Engineer: A histidine stands out in this site, on a helix beside a run of loops. The target is a DUF3842 domain-containing protein from Lachnospiraceae, and the design is a 90-residue minibinder.

Target sequence: MGRCNSLKNINILVIDGQGGGIGKSLVLGISQKFNNINIIAAGTTDIACENMKKAGANISVWGEENIIKLTKEADIITGVMGVMVPFGIRGEITPAISEAVFKSNAVKIMVPMNKCHIRIAAKSETLKNHIDMAINMIGEEIEKIQKNYKEQS

Starting binder: QTVEELQKNPRKRKVIHDYRRDFYNEQDDFQLEQGDSVTDDEEKKEKFKKEFREKIKGLKKEYRRKFKKNGLSDEQVDIVEDYYEDIVLN

In silico complex, binder last:
């Protein structure tokens, strides 16, 4: 009864740079598909933050210090794989940001991209389909988190 | 001279910021519609780059006038255009 209706408020941190294109697509998909989710957008540019906010993020923040702080509070971190690479996204991801993302207890659900002389040993795939796959994986993770929360309460 | 140095001038900074925003929005739209996440097909990669160069010609033409109006020389415009194209296409 009341126990069954008690849901954890899940924090999803979406990190992107440049224009926030992948990030805004993730934010849009998450906001359209899931309820009771706190979507926090974090950008290395003001343009990325603005675009992710317009796509439906609950809040958006800019800059290294804010991104690092938010990695410690997230349940799920998602974005382009370059977010976890020192100097990723053409240098916009500082080593401190990539380290904080990696060390976070959040589950990392990342969209792969062949960039920065990185080749990914996987079947060829469109960006649109990998974003859709990431959103489905996020849904699965939300269910796991909620199941664990209910079992512990 | 770099894009960072040009942005120390407020008028140049504003028009460069506007270009960056519009450039990234064009890139994002094109990449979502036509782009691969993972591919080893070099022909497909080159076709993507070629088509994106065609897509941004209108944007570059529009902004050359705006850059000149805001004090950028032809050389400085080339620096800005090359900077963003190099990030995306290389």

How do they meet?

Analyst: The structures, and every verdict on whether a change helps, harms or preserves binding, are computed rather than measured. That histidine is target His130, and binder loop residues Ser37 and Val38 lie against it. The binder's second helix runs past target Gln18, Gly19, Asp46 and Ile47, while its fourth reaches target Arg90. Each variant is compared with the parent, the best binder so far.

Engineer: What does H17K+V38P do?

Analyst: It ranks far worse. In the parent, binder His17 hydrogen-bonds to target Asp46, while binder Val38 rests against target Pro112, Ile120 and His130 and pairs its backbone with target Glu125. Proline has no amide hydrogen and might disrupt that pairing, but the variant cannot be placed reliably, and either change could be responsible.

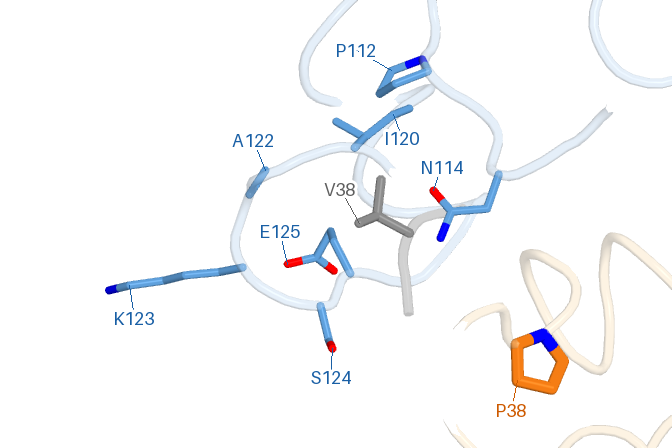
V38P, laid onto the parent's pose, with the old side chain gray, the new one orange and target residues, including Pro112, Ile120 and Glu125, blue. Here and below, any dashes link polar atoms that lie close in one sampled model; only those that persist from model to model count as bonds in the text.

Engineer: And D40S+K45N?

Analyst: That ranks worse. Binder Asp40 forms a salt bridge from the loop to target Arg119, whereas serine only grazes target Ser124. Binder position 45, in the third helix, has no lasting contact either way, so the lost bridge is a plausible but unproven cause.

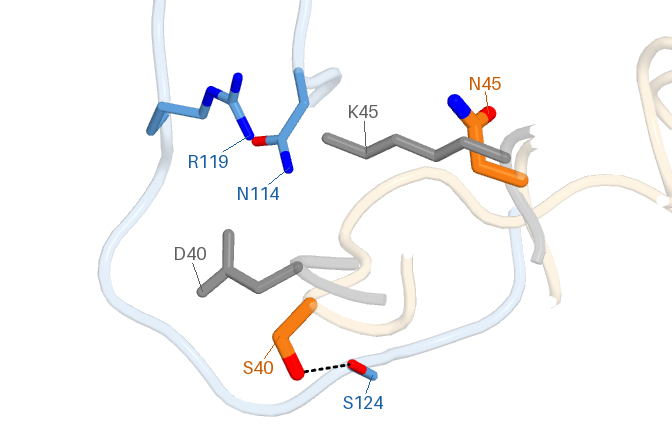
D40S+K45N, with target Asn114, Arg119 and Ser124.

Engineer: What about V88M?

Analyst: The ranking is about the same. Binder Val88, in the fourth helix, only brushes target Arg90, and methionine finds no stable partner, so there seems little to lose. The parent stays.

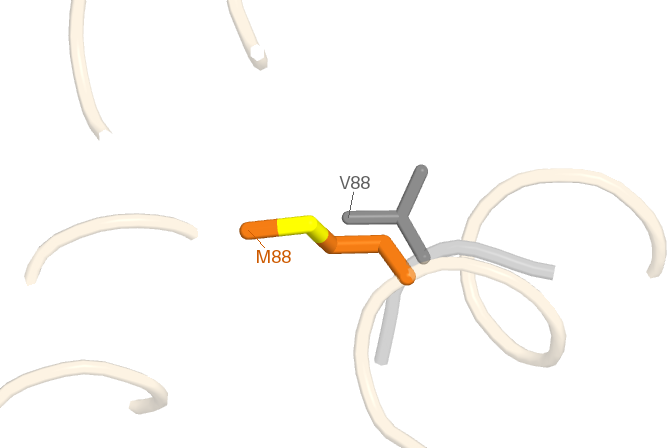
V88M, with no target residue near enough to draw.

Engineer: How does H17R+N25Q fare?

Analyst: It ranks roughly level and is not kept. Binder Arg17 turns the hydrogen bond with target Asp46 into a salt bridge, while binder Gln25 loses asparagine's hydrogen bond to target Asn51. A gain may offset a loss, or neither may matter much.

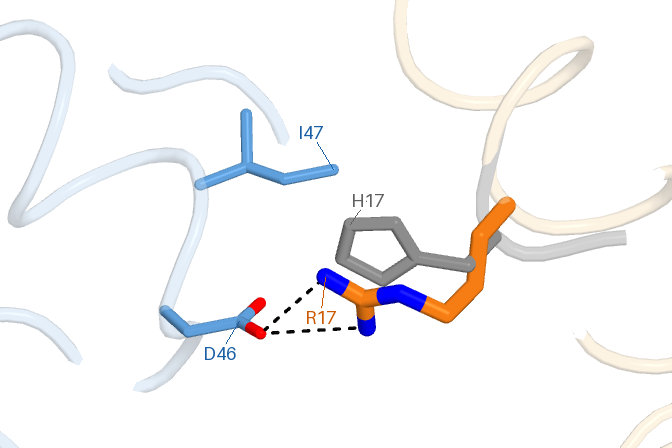
H17R, with target Asp46 and Ile47.

Engineer: What happens with R20Q?

Analyst: It ranks better and becomes the parent. Both side chains lean from the second helix onto target Ile47, so that contact does not explain the gain. Elsewhere, binder His17 now also meets target Ile47, binder Asp86 bridges to target Arg90, and binder Leu32 shifts from target Leu127 to Lys128. The shorter, neutral glutamine may let the interface settle differently.

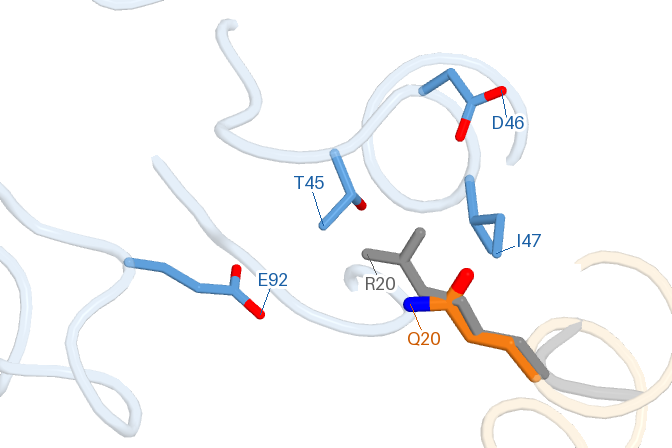
R20Q, with target Thr45, Asp46, Ile47 and Glu92.

Engineer: And Y24N?

Analyst: This variant ranks far worse. Binder Tyr24, in the second helix, covers target Gln18, Gly19 and Ile47, but asparagine reaches only the glycine. The salt bridge from binder Arg21 to target Glu50 also goes. Glycine leaves backbone exposed, and a broad ring probably covers that surface better than a small amide.

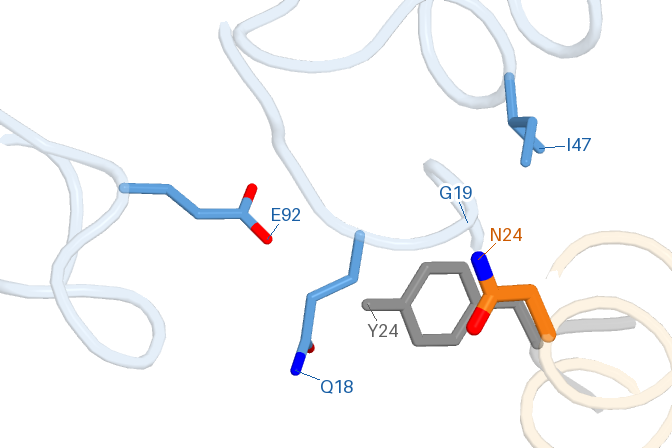
Y24N, with target Gln18, Gly19, Ile47 and Glu92.

Engineer: Where does L32K+D40E land?

Analyst: It ranks far worse than the parent. Binder Leu32, in the second helix, lies against target Lys128, whereas lysine brings a positive charge near target Lys24. Binder Glu40 keeps the bridge to target Arg119, which points to repulsion between the lysines, though the changes are not separated.

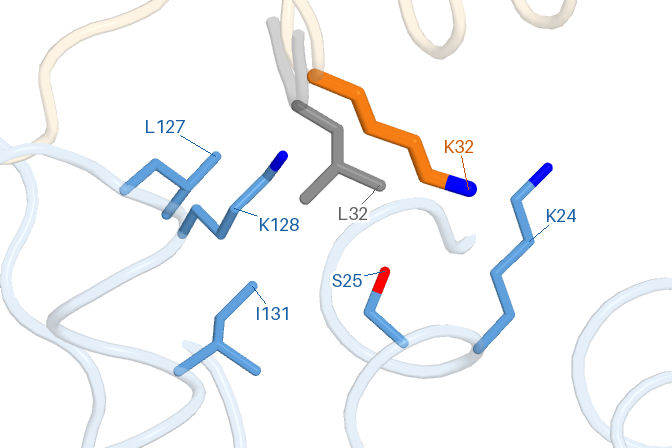
L32K, with target Lys24, Leu127 and Lys128.

Engineer: What about V38K?

Analyst: The ranking is far worse. Binder Val38 nestles among target Pro112, Ile120, Ser124 and His130, and lysine retains only the serine contact. The loop also loses backbone bonds from binder Val38 to target Glu125 and from binder Ser37 to target Asn114. A long, charged side chain apparently cannot occupy this largely nonpolar pocket.

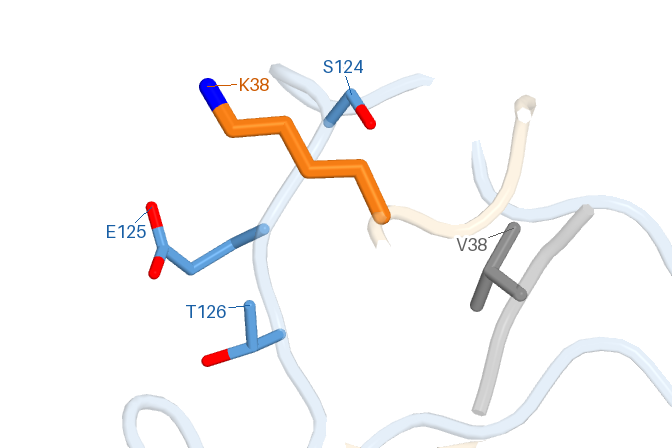
V38K, with the parent laid onto the variant's pose, beside target Ser124, Glu125 and Thr126.

Engineer: How does D36L+D86L compare?

Analyst: It ranks far worse. Binder position 36 only skims the target with either residue, yet its loop neighbors Gly35 and Ser37 lose backbone bonds to target Leu127 and Asn114, respectively. In the fourth helix, binder Leu86 cannot keep aspartate's salt bridge to target Arg90. Either the disturbed loop or the missing charge could account for the drop.

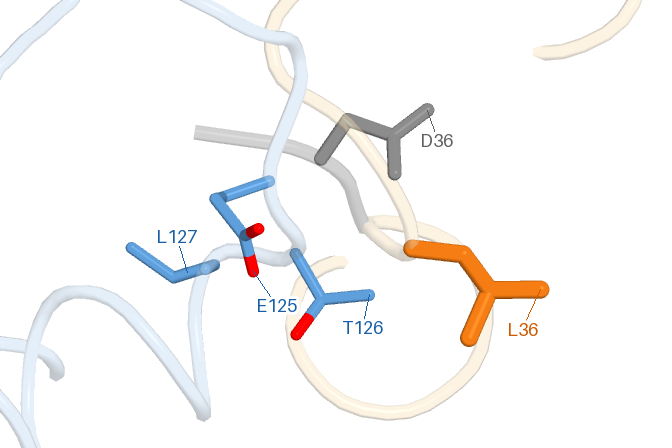
D36L, with target Glu125, Thr126 and Leu127.

Engineer: And Q27A+I87L?

Analyst: The rank is essentially unchanged, so the parent stays. Alanine removes only a glancing contact between binder Gln27, in the second helix, and target Gln18. Binder Leu87 rests on target Arg90 as isoleucine does, and adds a backbone hydrogen bond to target Lys115.

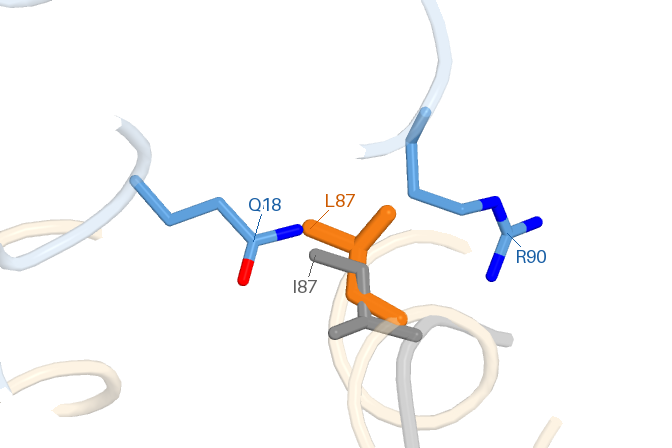
I87L, with target Gln18 and Arg90.

Engineer: What does F23I+I87L do?

Analyst: It ranks better, and both changes carry forward. Binder Leu87 stays against target Arg90, its backbone now bonding to target Gln18, and binder Gln31 gains contact with target Leu127. Binder position 23 has no persistent target contact before or after. Since I87L brings no gain alongside Q27A, F23I may help indirectly, perhaps by adjusting the second helix, but neither change appears alone.

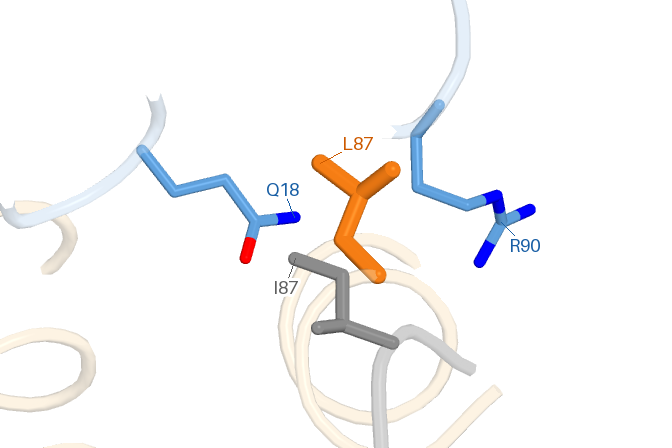
I87L, beside target Gln18 and Arg90.

Engineer: How about S37Y?

Analyst: That ranks far worse. Binder Ser37 hydrogen-bonds to target His130 and the backbone of target Pro112. Tyrosine loses those bonds and the backbone pairing with target Asn114, lying instead across target Met113, Thr126 and Leu127. Binder Gly35 also lets go of target Leu127, suggesting that the ring is too bulky for the loop to seat.

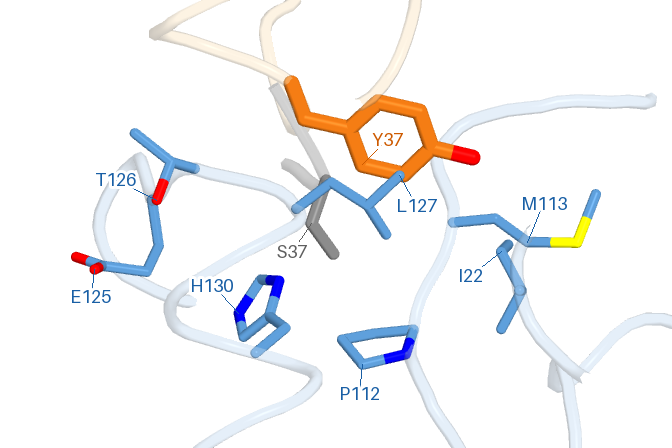
S37Y, with target Pro112, Met113, Thr126, Leu127 and His130.

Engineer: What comes of G35F+L87D?

Analyst: It ranks far worse, despite new contacts. Binder Phe35 keeps glycine's backbone bond and adds packing against target Met113 and Leu127. Binder Asp87 trades packing on target Arg90 for a salt bridge. However, binder Asp28, Asp29 and Leu32 lose their respective contacts with target Gly19, Lys24 and Lys128. The local gains may come at the second helix's expense, through either change.

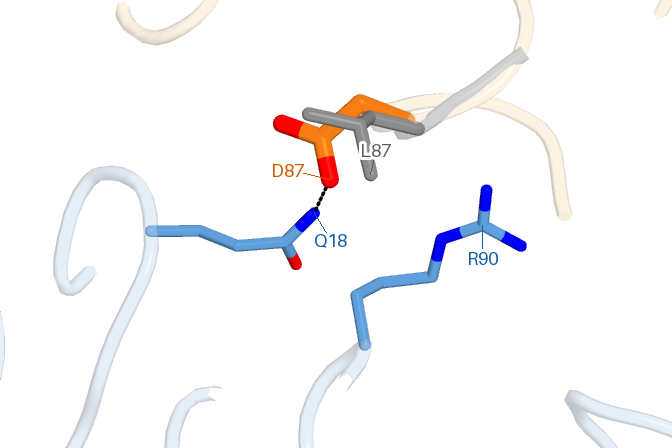
L87D, with target Gln18 and Arg90.

Engineer: And V38S+D86H?

Analyst: This pair ranks far worse. Binder Ser38 hydrogen-bonds to target Asn114 and Glu125 but gives up valine's packing in the pocket. Binder His86 loses aspartate's salt bridge and backbone bond to target Arg90. Both losses echo earlier variants, and both may contribute.

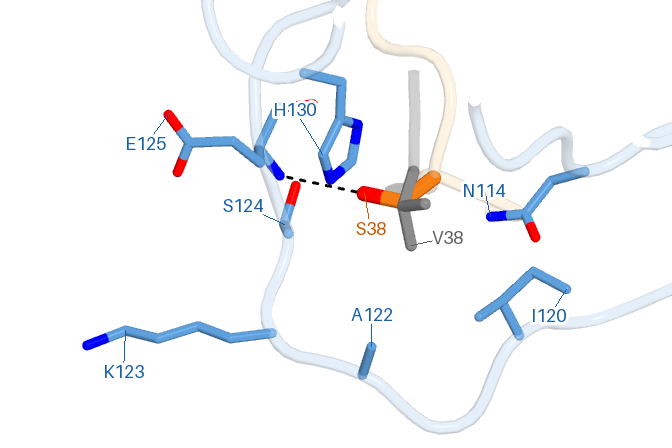
V38S, with target Asn114, Ile120, Ala122, Glu125 and His130.

Engineer: What happens with S37A?

Analyst: It ranks worse. Binder Ala37 preserves the backbone pairing with target Asn114 and Glu125 and still touches target Leu127 and His130. Without the hydroxyl, the hydrogen bonds to target Pro112 and His130 disappear, which suggests they add something beyond a snug fit.

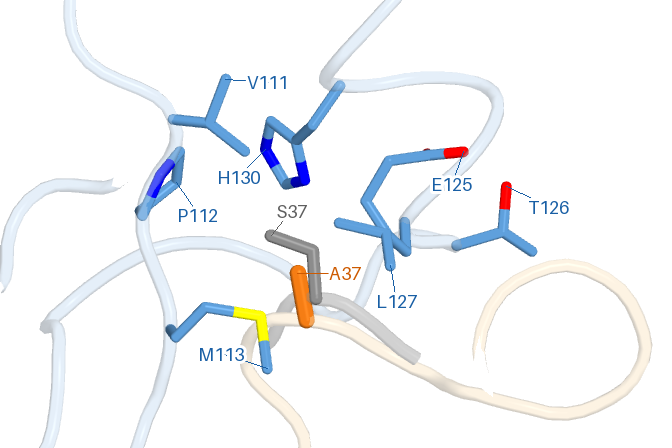
S37A, with target Pro112, Glu125, Leu127 and His130.

Engineer: How does S37D fare?

Analyst: Aspartate ranks worse than serine. Binder Asp37 merely brushes target Asn114, and serine's hydrogen bonds and packing are gone. A carboxylate cannot donate a hydrogen bond to a backbone carbonyl, and its charge is probably costly to bury here.

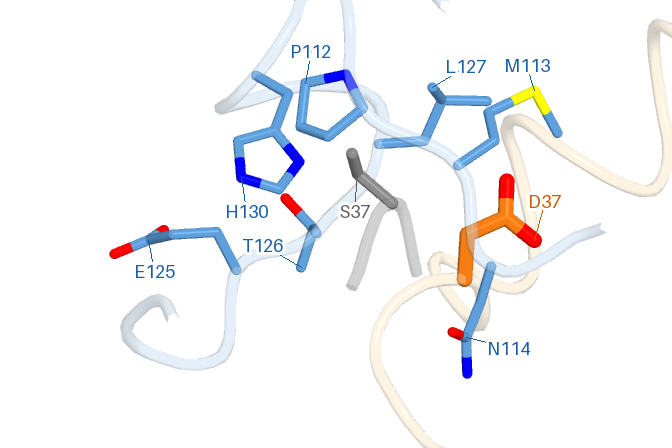
S37D, with target Pro112, Asn114, Glu125 and His130.

Engineer: Which design is best overall?

Analyst: The one carrying R20Q+F23I+I87L. It ranks far better than the start, and its interface is predicted with confidence.

Its sequence: QTVEELQKNPRKRKVIHDYQRDIYNEQDDFQLEQGDSVTDDEEKKEKFKKEFREKIKGLKKEYRRKFKKNGLSDEQVDIVEDYYEDLVLN

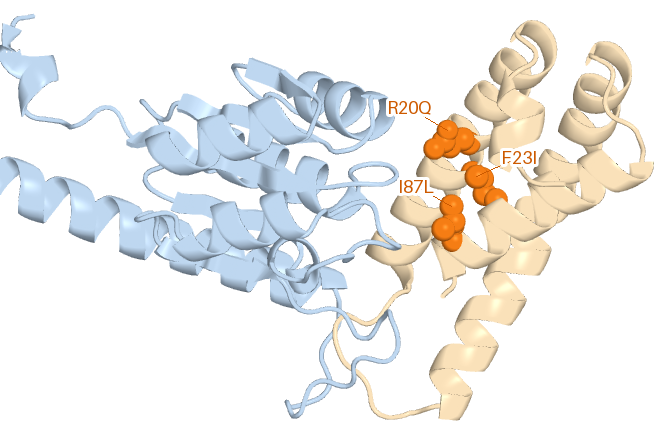
The whole final complex, with the target pale blue, the binder pale orange and the side chains from R20Q+F23I+I87L as orange spheres.

Engineer: So what does this target want from a binder?

Analyst: The predictions favor a loop that pairs its backbone with target Asn114, Glu125 and Leu127. Within it, they prefer serine's small hydroxyl at binder position 37, beside target His130, and a compact, nonpolar valine at binder position 38, against target Pro112 and Ile120. On the binder's second helix, they favor the ring of Tyr24 and glutamine over arginine at position 20, both against target Ile47.

Less certainly, because the changes come in pairs, they favor acidic residues at binder positions 40 and 86, facing target Arg119 and Arg90, along with binder Leu32 and the combination of binder Ile23 and Leu87. In the binder, they argue against bulk, negative charge or a missing hydroxyl at 37, lysine and probably proline or serine at 38, a small amide at 24, and probably a positive charge at 32, near target Lys24.